Target, methylated-DNA--protein-cysteine methyltransferase: MVAHTVVDSPVGPLTLVAQDGVLSGLYMTEQRYRPAEESFGARDASLFDDVVGQLAEYFAGTRTEFDVPLDLIGTPFQRSVWTALCAIPYGATMSYGELAAALGRPTAARAVGLANGHNPIGIIVPCHRVVGSGGDLTGYGGGIARKRQLLDFESQTPTLGLSVVAPG

Starting binder, a nanobody (VHH): EVQLVESGGGLVQPGGSLRLSCAASGYTFSNYATGWYRQAPGKGREFVAAIFELGTTFYADSVKGRFTISRDNSKNTVYLQMNSLRAEDTAVYYCAALTGDSPPRRYWGQGTQVTVSS

Here is the predicted structure of the unmutated complex.
């Protein structure tokens, strides 16, 4: 049974999808490879309380690792890439070549990049943490702006530079 | 059941050294990636260092050059060598392992206290 909810976030509305009660999708409004709306099933926010709480903590700067069961639907190669993404720490990045080498497939950087772009559970599986050599955010059209937004957010020492200074 | 047991914490003076160990036991003997996180009182848990199964390492900027993560597969153990310790390194240090299962699983240890104090 597929169900979904939509939650607000600093990067816009997020659509959360669960397959049989297990998180299987997280999509932004304008996202390459976003599934058709009809595939999200019925709206049921009650299935997502834990993950929504963790996302709230992440955007508040108090959570750097997610502890949510995931249903990663894809090919064995895709799943190996997405699993490896989960090991890239908050605030760090890895090049496509480095990730390929970490998977024991050092010549497969292009295939890794393609799998990265098909990540079904954005943010929680941190595909935004993989970049081109030299740090460039090249590729994937309209998704680059949000990728940069997430990277900029994570590169700040826990929101320390953004303080609310009330005028006297 | 996968269990992670940290050890090696303690009280140390600034400029001192400690070596933390994270021994894995249970069904899964080889972890895809293993890392160290720390949490100071009243603060969120922060990343310290990680090592992938094949040897790739990551370090937080705050510890780079002072801490070294390493792996001994024969003992199913990951180590964190912490040199040149500072007061701001005071925290509970947690070992975390990401298994290569499908779906992937992340396991946490119970933590070991590191206190750096004059």
């Amino acid at each position: 049974m597929v169900a979904h909810t939509v939650v607000d976030s600093p990067v816009g509305p997020l659509t959360l999808v669960a397959q049989d009660g297990v998180l299987s999708g997280l999509y932004m409004t304008e996202q390459r490879y976003r599934p058709a709306e009809e595939s999200f099933g019925a709206r049921d926010a009650s299935l997502f309380d834990d993950v929504v709480g963790q996302l709230a903590e992440y955007f508040a700067g108090t959570r750097t690792e997610f502890d949510v069961p995931l249903d990663l639907i894809g090919t064995p190669f895709q799943r190996s890439v997405w699993t490896a993404l989960c090991a890239i720490p908050y605030g760090a990045t890895m090049s496509y070549g480095e990730l390929a080498a970490a998977l024991g497939r050092p010549t497969a950087a292009r295939a890794v990049g393609l799998a990265n772009g098909h990540n079904p559970i954005g943010i929680i599986v941190p595909c935004h943490r993989v970049v081109g050599s030299g740090g460039d955010l090249t590729g994937y059209g309209g998704g680059i702006a949000r990728k940069r937004q997430l990277l900029d957010f994570e590169s700040q020492t826990p929101t320390l530079g953004l303080s609310v200074v009330a005028p006297g | 059941e996968v269990q992670l047991v940290e050890s090696g914490g303690g009280l140390v003076q600034p400029g001192g050294s400690l070596r933390l160990s994270c021994a894995a036991s249970g069904y899964t003997f080889s972890n895809y990636a293993t890392g160290w996180y720390r949490q100071a009182p009243g603060k969120g848990r922060e990343f310290v260092a990680a090592i992938f199964e094949l040897g790739t390492t990551f370090y937080a900027d705050s510890v780079k050059g002072r801490f070294t993560i390493s792996r001994d597969n024969s003992k199913n153990t990951v180590y964190l060598q912490m040199n040149s310790l500072r007061a701001e390194d005071t925290a509970v240090y947690y070992c975390a392992a990401l298994t290569g299962d499908s779906p992937p699983r992340r396991y946490w240890g119970q933590g070991t206290q590191v206190t750096v104090s004059s």

The site combines a helical face of the target, including T83, C86 and A87, with loop residues such as E65, L72, P89 and M94. The binder's F47, F52 and F58 cover a largely hydrophobic patch, while its CDR3 loop reaches target E65, L72 and C86. Residues are numbered sequentially along each chain. Every structure and binding outcome here is computed, not measured.

## Mutant 1: P103→L

Problem: Binder P103, in CDR3, only grazes target L70. Is the P103→L mutant predicted to bind more strongly?

Solution: Yes, it appears to bind far more strongly. L103 rests on target P69 and the pose shifts. Binder P104 gains a backbone hydrogen bond with target L70, and binder R105 also reaches P69. Leucine probably offers more reach and a freer backbone than proline. This becomes the running best.

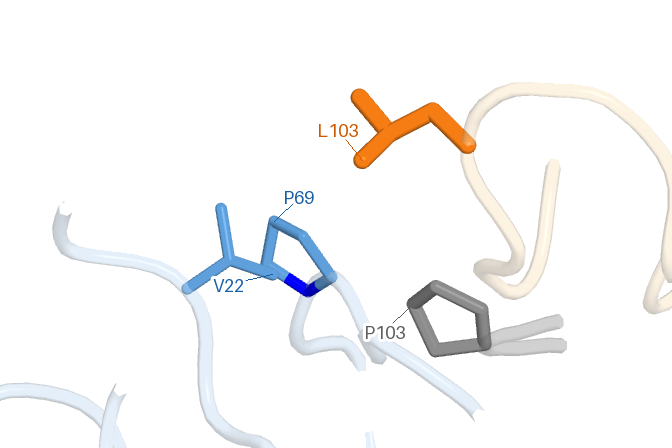
P103→L near target V22 and P69, with the old binder overlaid on the new pose (old side chain gray, new orange, target blue). In every panel, a dashed line is a polar contact in that particular model; some don't hold up in repeat predictions, and the text doesn't count them.

## Mutant 2: L98→R

Problem: Binder L98, in CDR3, lies against target T83 and C86. Does L98→R improve complementarity?

Solution: No, predicted binding is essentially unchanged. R98 hydrogen-bonds to the backbone of target F66 and V68 and touches L70 and C86. However, the pose shifts and binder R106 loses its bond to target C86, so gains and losses may cancel. The running best keeps L98.

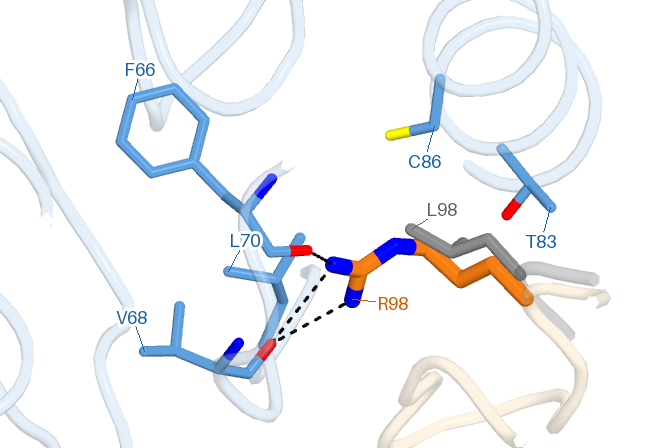
L98→R with target F66, V68, L70, T83 and C86.

## Mutant 3: F58→Y

Problem: Binder F58, in CDR2, covers target P89, A92 and M94. If the running best acquires F58→Y, which way would binding move?

Solution: Sharply downward, the prediction says. Y58 keeps target P89 and A92 but loses M94, and the shifted pose sheds contacts with target T83, L70 and D67. The added hydroxyl probably fits poorly on this nonpolar patch. F58 stays.

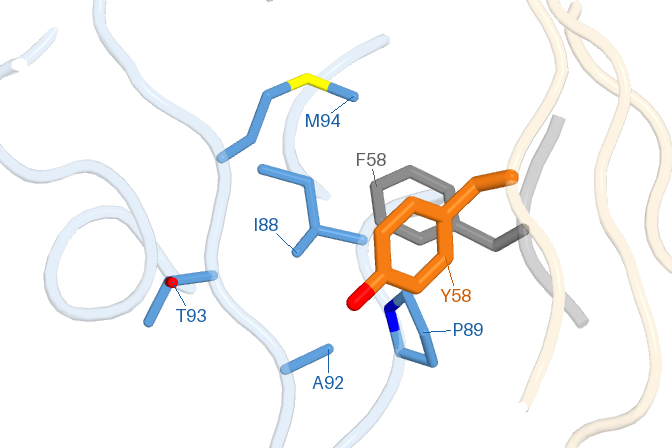
F58→Y with target I88, P89, A92, T93 and M94.

## Mutant 4: A33→W

Problem: Binder A33, in CDR1, just brushes target A87. Would A33→W hurt how the binder sticks?

Solution: Yes, it's predicted to hurt badly. The mutant has no reliable pose, so there are no new contacts to read. Tryptophan may simply be too large for the space. A33 stays.

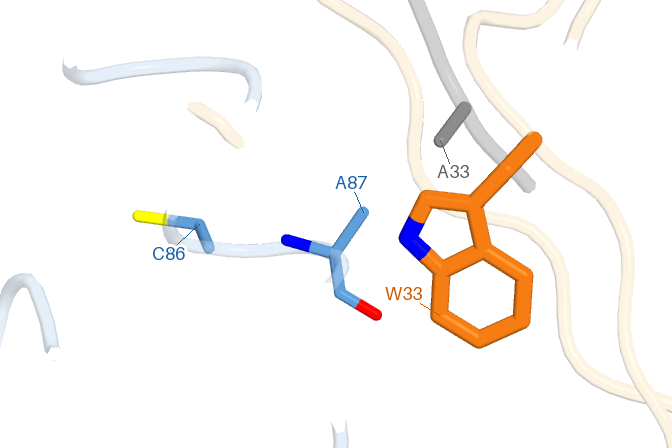
A33→W with target C86 and A87.

## Mutant 5: R106→I

Problem: Binder R106, in CDR3, forms a salt bridge with target E65 and a hydrogen bond to the backbone of target C86. Is the R106→I mutant predicted to bind more strongly?

Solution: No, it appears to bind far more weakly, and no convincing pose emerges. Isoleucine's side chain can make neither polar interaction, which likely removes an anchor. R106 stays.

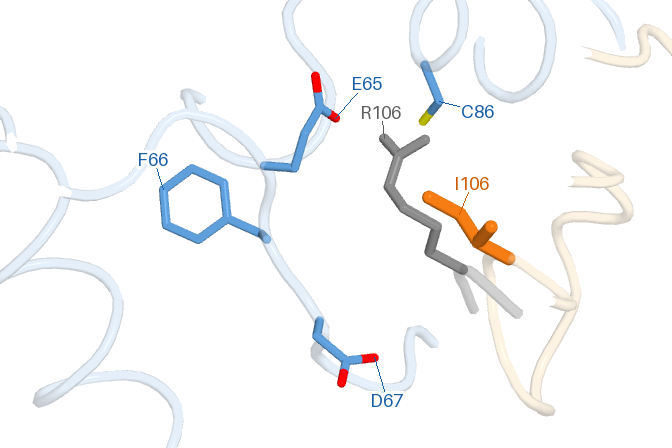
R106→I with target E65, F66, D67 and C86.

## Mutant 6: Y32→F, F52→Y and E53→G

Problem: Binder Y32, in CDR1, touches target T83. In CDR2, F52 covers target A84, A87, M94 and A102, while E53 skims target A102 and L103. Do Y32→F, F52→Y and E53→G together improve complementarity?

Solution: No, predicted binding worsens greatly. The pose shifts, yet F32 and Y52 keep the old contacts, and Y52 adds a hydrogen bond to the backbone of target A84. G53 makes no lasting contact. The contacts don't explain the drop, and no single substitution can be blamed. None is kept.

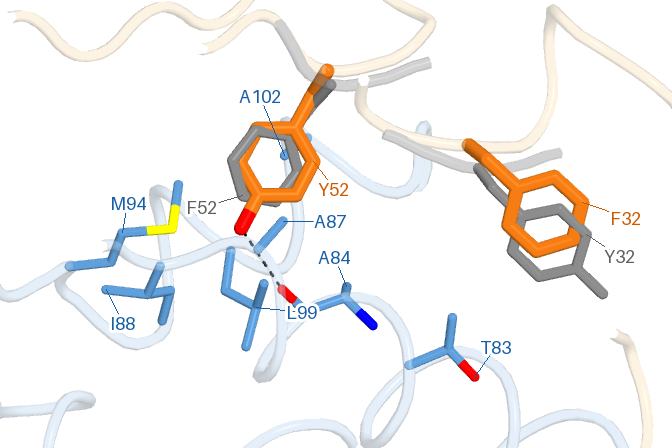
F52→Y and Y32→F with target T83, A84, A87, I88, M94, L99 and A102.

## Mutant 7: Y32→V

Problem: Binder Y32 leans on target T83. If the running best acquires Y32→V alone, where would binding go?

Solution: Downward, most likely. V32 touches target T83 and A84, but the pose shifts and, among other changes, binder P104 loses its backbone bond with target L70. Tyrosine may help hold the binder at a favorable angle. Y32 stays.

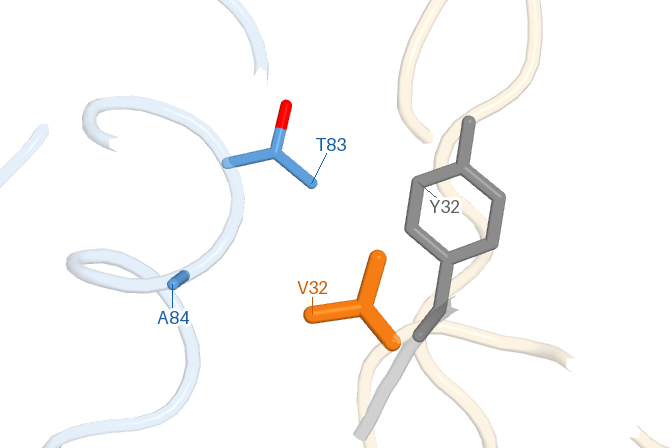
Y32→V with target T83 and A84.

## Mutant 8: A33→E, L54→P and R106→L

Problem: Binder A33 grazes target A87, L54 in CDR2 skims target A101 through G104, and R106 bonds to target E65 and C86. Would A33→E, L54→P and R106→L together hurt binding?

Solution: Yes, they're predicted to hurt severely, leaving no dependable pose. Losing the salt bridge is a plausible cause, as with R106→I, but the other substitutions could contribute. All three are dropped.

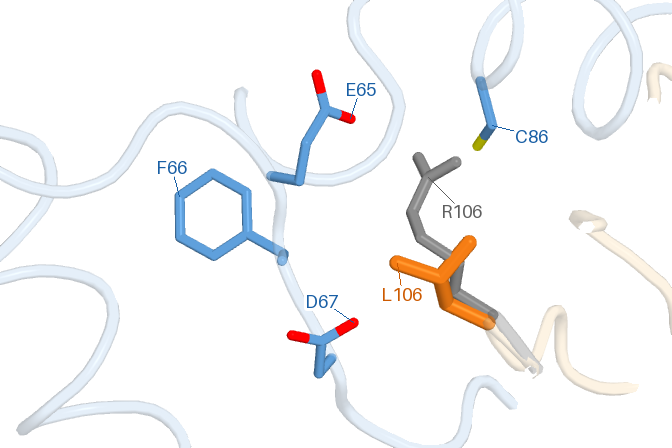
R106→L, laid onto the earlier design's pose, with target E65, F66, D67 and C86.

## Mutant 9: P104→L

Problem: Binder P104, in CDR3, sits against target L70 and L72 and shares a backbone hydrogen bond with L70. Is the P104→L mutant predicted to bind more strongly?

Solution: Yes, it appears to. L104 keeps the backbone bond and contacts target L72 and T83. As the pose shifts, binder L103 moves from target P69 to D71, and binder R106 switches its backbone partner from target C86 to F66. Replacing the rigid proline probably lets the loop settle better. This is the new running best.

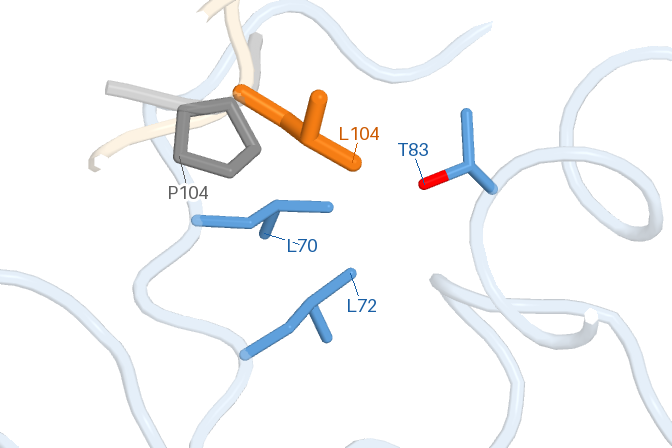
P104→L with target L70, L72 and T83.

## Mutant 10: L98→I

Problem: Binder L98 now touches just target C86. Does L98→I improve complementarity?

Solution: No, modelled binding stays about level. I98 makes the same contact, and with arginine also tolerated earlier, this position seems permissive. L98 stays.

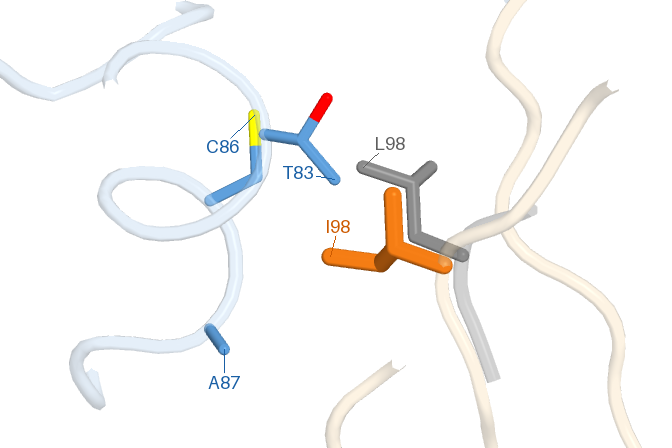
L98→I with target T83, C86 and A87.

## Mutant 11: R105→K

Problem: Binder R105, in CDR3, lies on target P69. If the running best acquires R105→K, which way would binding move?

Solution: Probably nowhere; the prediction stays flat. K105 also lies on P69, so either long side chain seems to supply the packing. R105 stays.

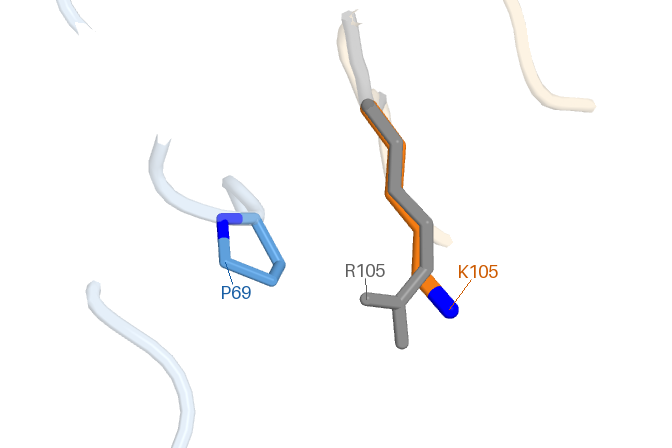
R105→K with target P69.

## Mutant 12: L104→V

Problem: Binder L104 contacts target L72 and T83 and bonds to the backbone of L70. Would L104→V hurt how the binder sticks?

Solution: No, no real effect is expected. The shorter valine loses T83 but keeps L72 and the backbone bond, suggesting that this T83 contact is dispensable. L104 stays.

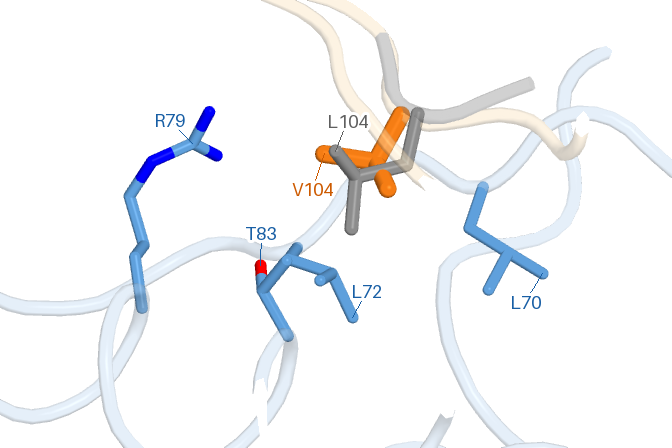
L104→V with target L70, L72, R79 and T83.

## Mutant 13: L104→M

Problem: Binder L104 still holds target L70, L72 and T83. Is the L104→M mutant predicted to bind more strongly?

Solution: No, it appears comparable. M104 preserves all three interactions, and added contacts from binder L98 and W108 bring no clear benefit. Several flexible-backboned, nonpolar residues apparently serve here. L104 stays.

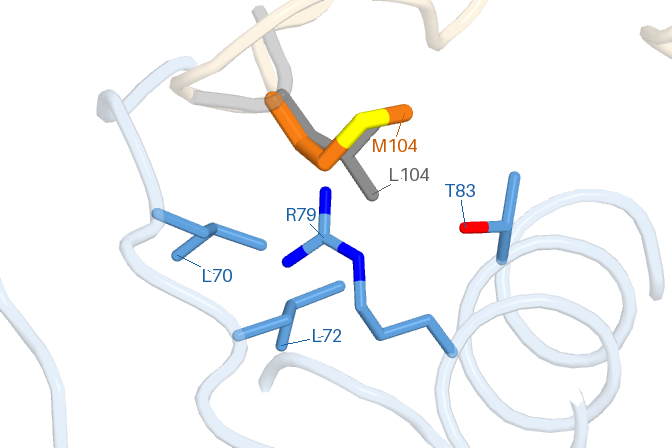
L104→M with target L70, L72, R79 and T83.

## Mutant 14: N31→F

Problem: Binder N31, in CDR1, has no persistent contact with the target. Does N31→F improve complementarity?

Solution: No, computed binding is much the same. F31 doesn't engage the target either, so the ring presumably has nothing within reach. N31 stays.

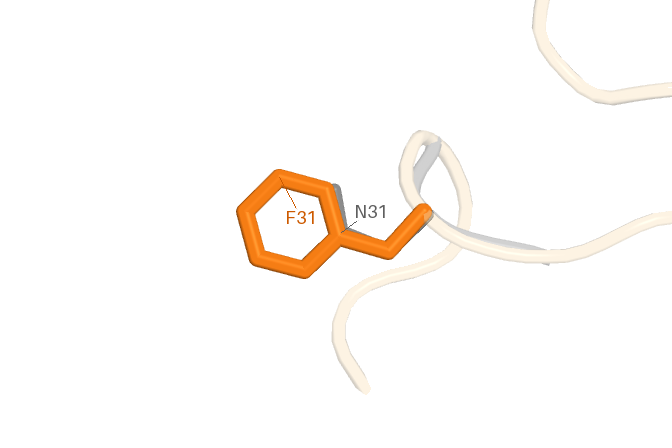
N31→F, with no target residue close enough to draw.

## Mutant 15: E53→Q, T99→V and G100→L

Problem: Binder E53 grazes target L103, while T99 and G100 in CDR3 make no steady contact. If the running best acquires E53→Q, T99→V and G100→L, which way would binding move?

Solution: Upward, most likely. L100 settles against target R79, while Q53 only skims the target and V99 stays clear. Binder S102 gains a backbone hydrogen bond to target R79, and binder F52 and L103 add target I88 and L70, respectively. A broader CDR3 footprint may explain the gain, though no substitution can be credited alone. All three join the running best.

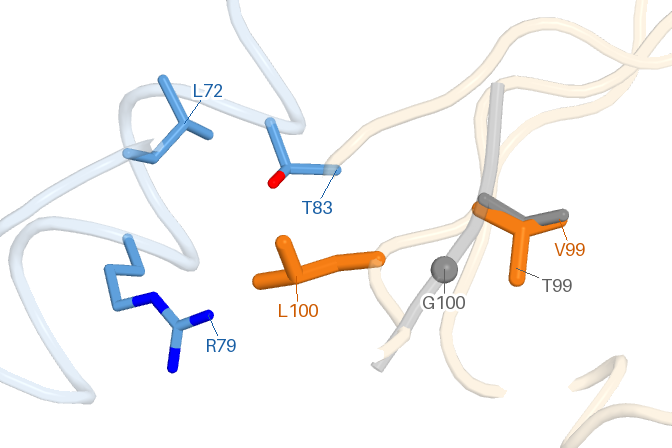
G100→L and T99→V with target L72, R79 and T83.

## What this target wants

The best design overall carries E53→Q, T99→V, G100→L, P103→L and P104→L. It is predicted to bind far better than the start, with a confidently modelled interface.

Final binder: EVQLVESGGGLVQPGGSLRLSCAASGYTFSNYATGWYRQAPGKGREFVAAIFQLGTTFYADSVKGRFTISRDNSKNTVYLQMNSLRAEDTAVYYCAALVLDSLLRRYWGQGTQVTVSS

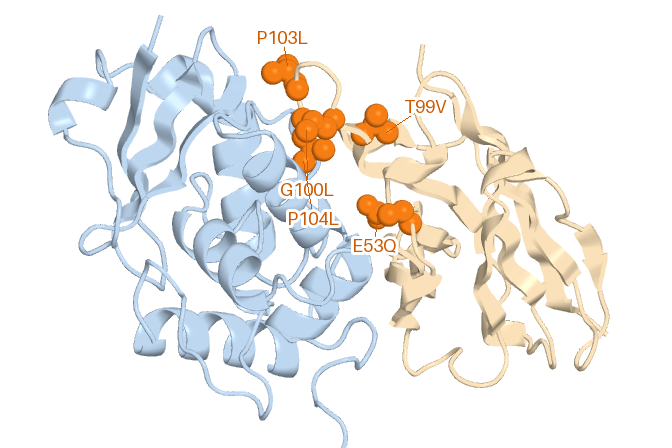
The final complex, with the target pale blue, the binder pale orange and side chains that differ from the start as orange spheres.

The predictions favor a CDR3 that lies along target P69 to L72. That means leucine at binder 103, and leucine, valine or methionine at 104, whose backbone bonds to target L70. Both positions do better without proline. Arginine at binder 106 appears to anchor the loop to target E65, while L100 and S102 extend it to target R79.

Beside this loop, the predictions favor binder F52 and F58 on the nonpolar patch around target A87, P89 and M94, and binder Y32 against target T83. Binder positions 31, 98 and 105 tolerate the alternatives tried. They argue against tyrosine at 58, tryptophan at 33, valine at 32 and any nonpolar replacement that costs 106 its salt bridge.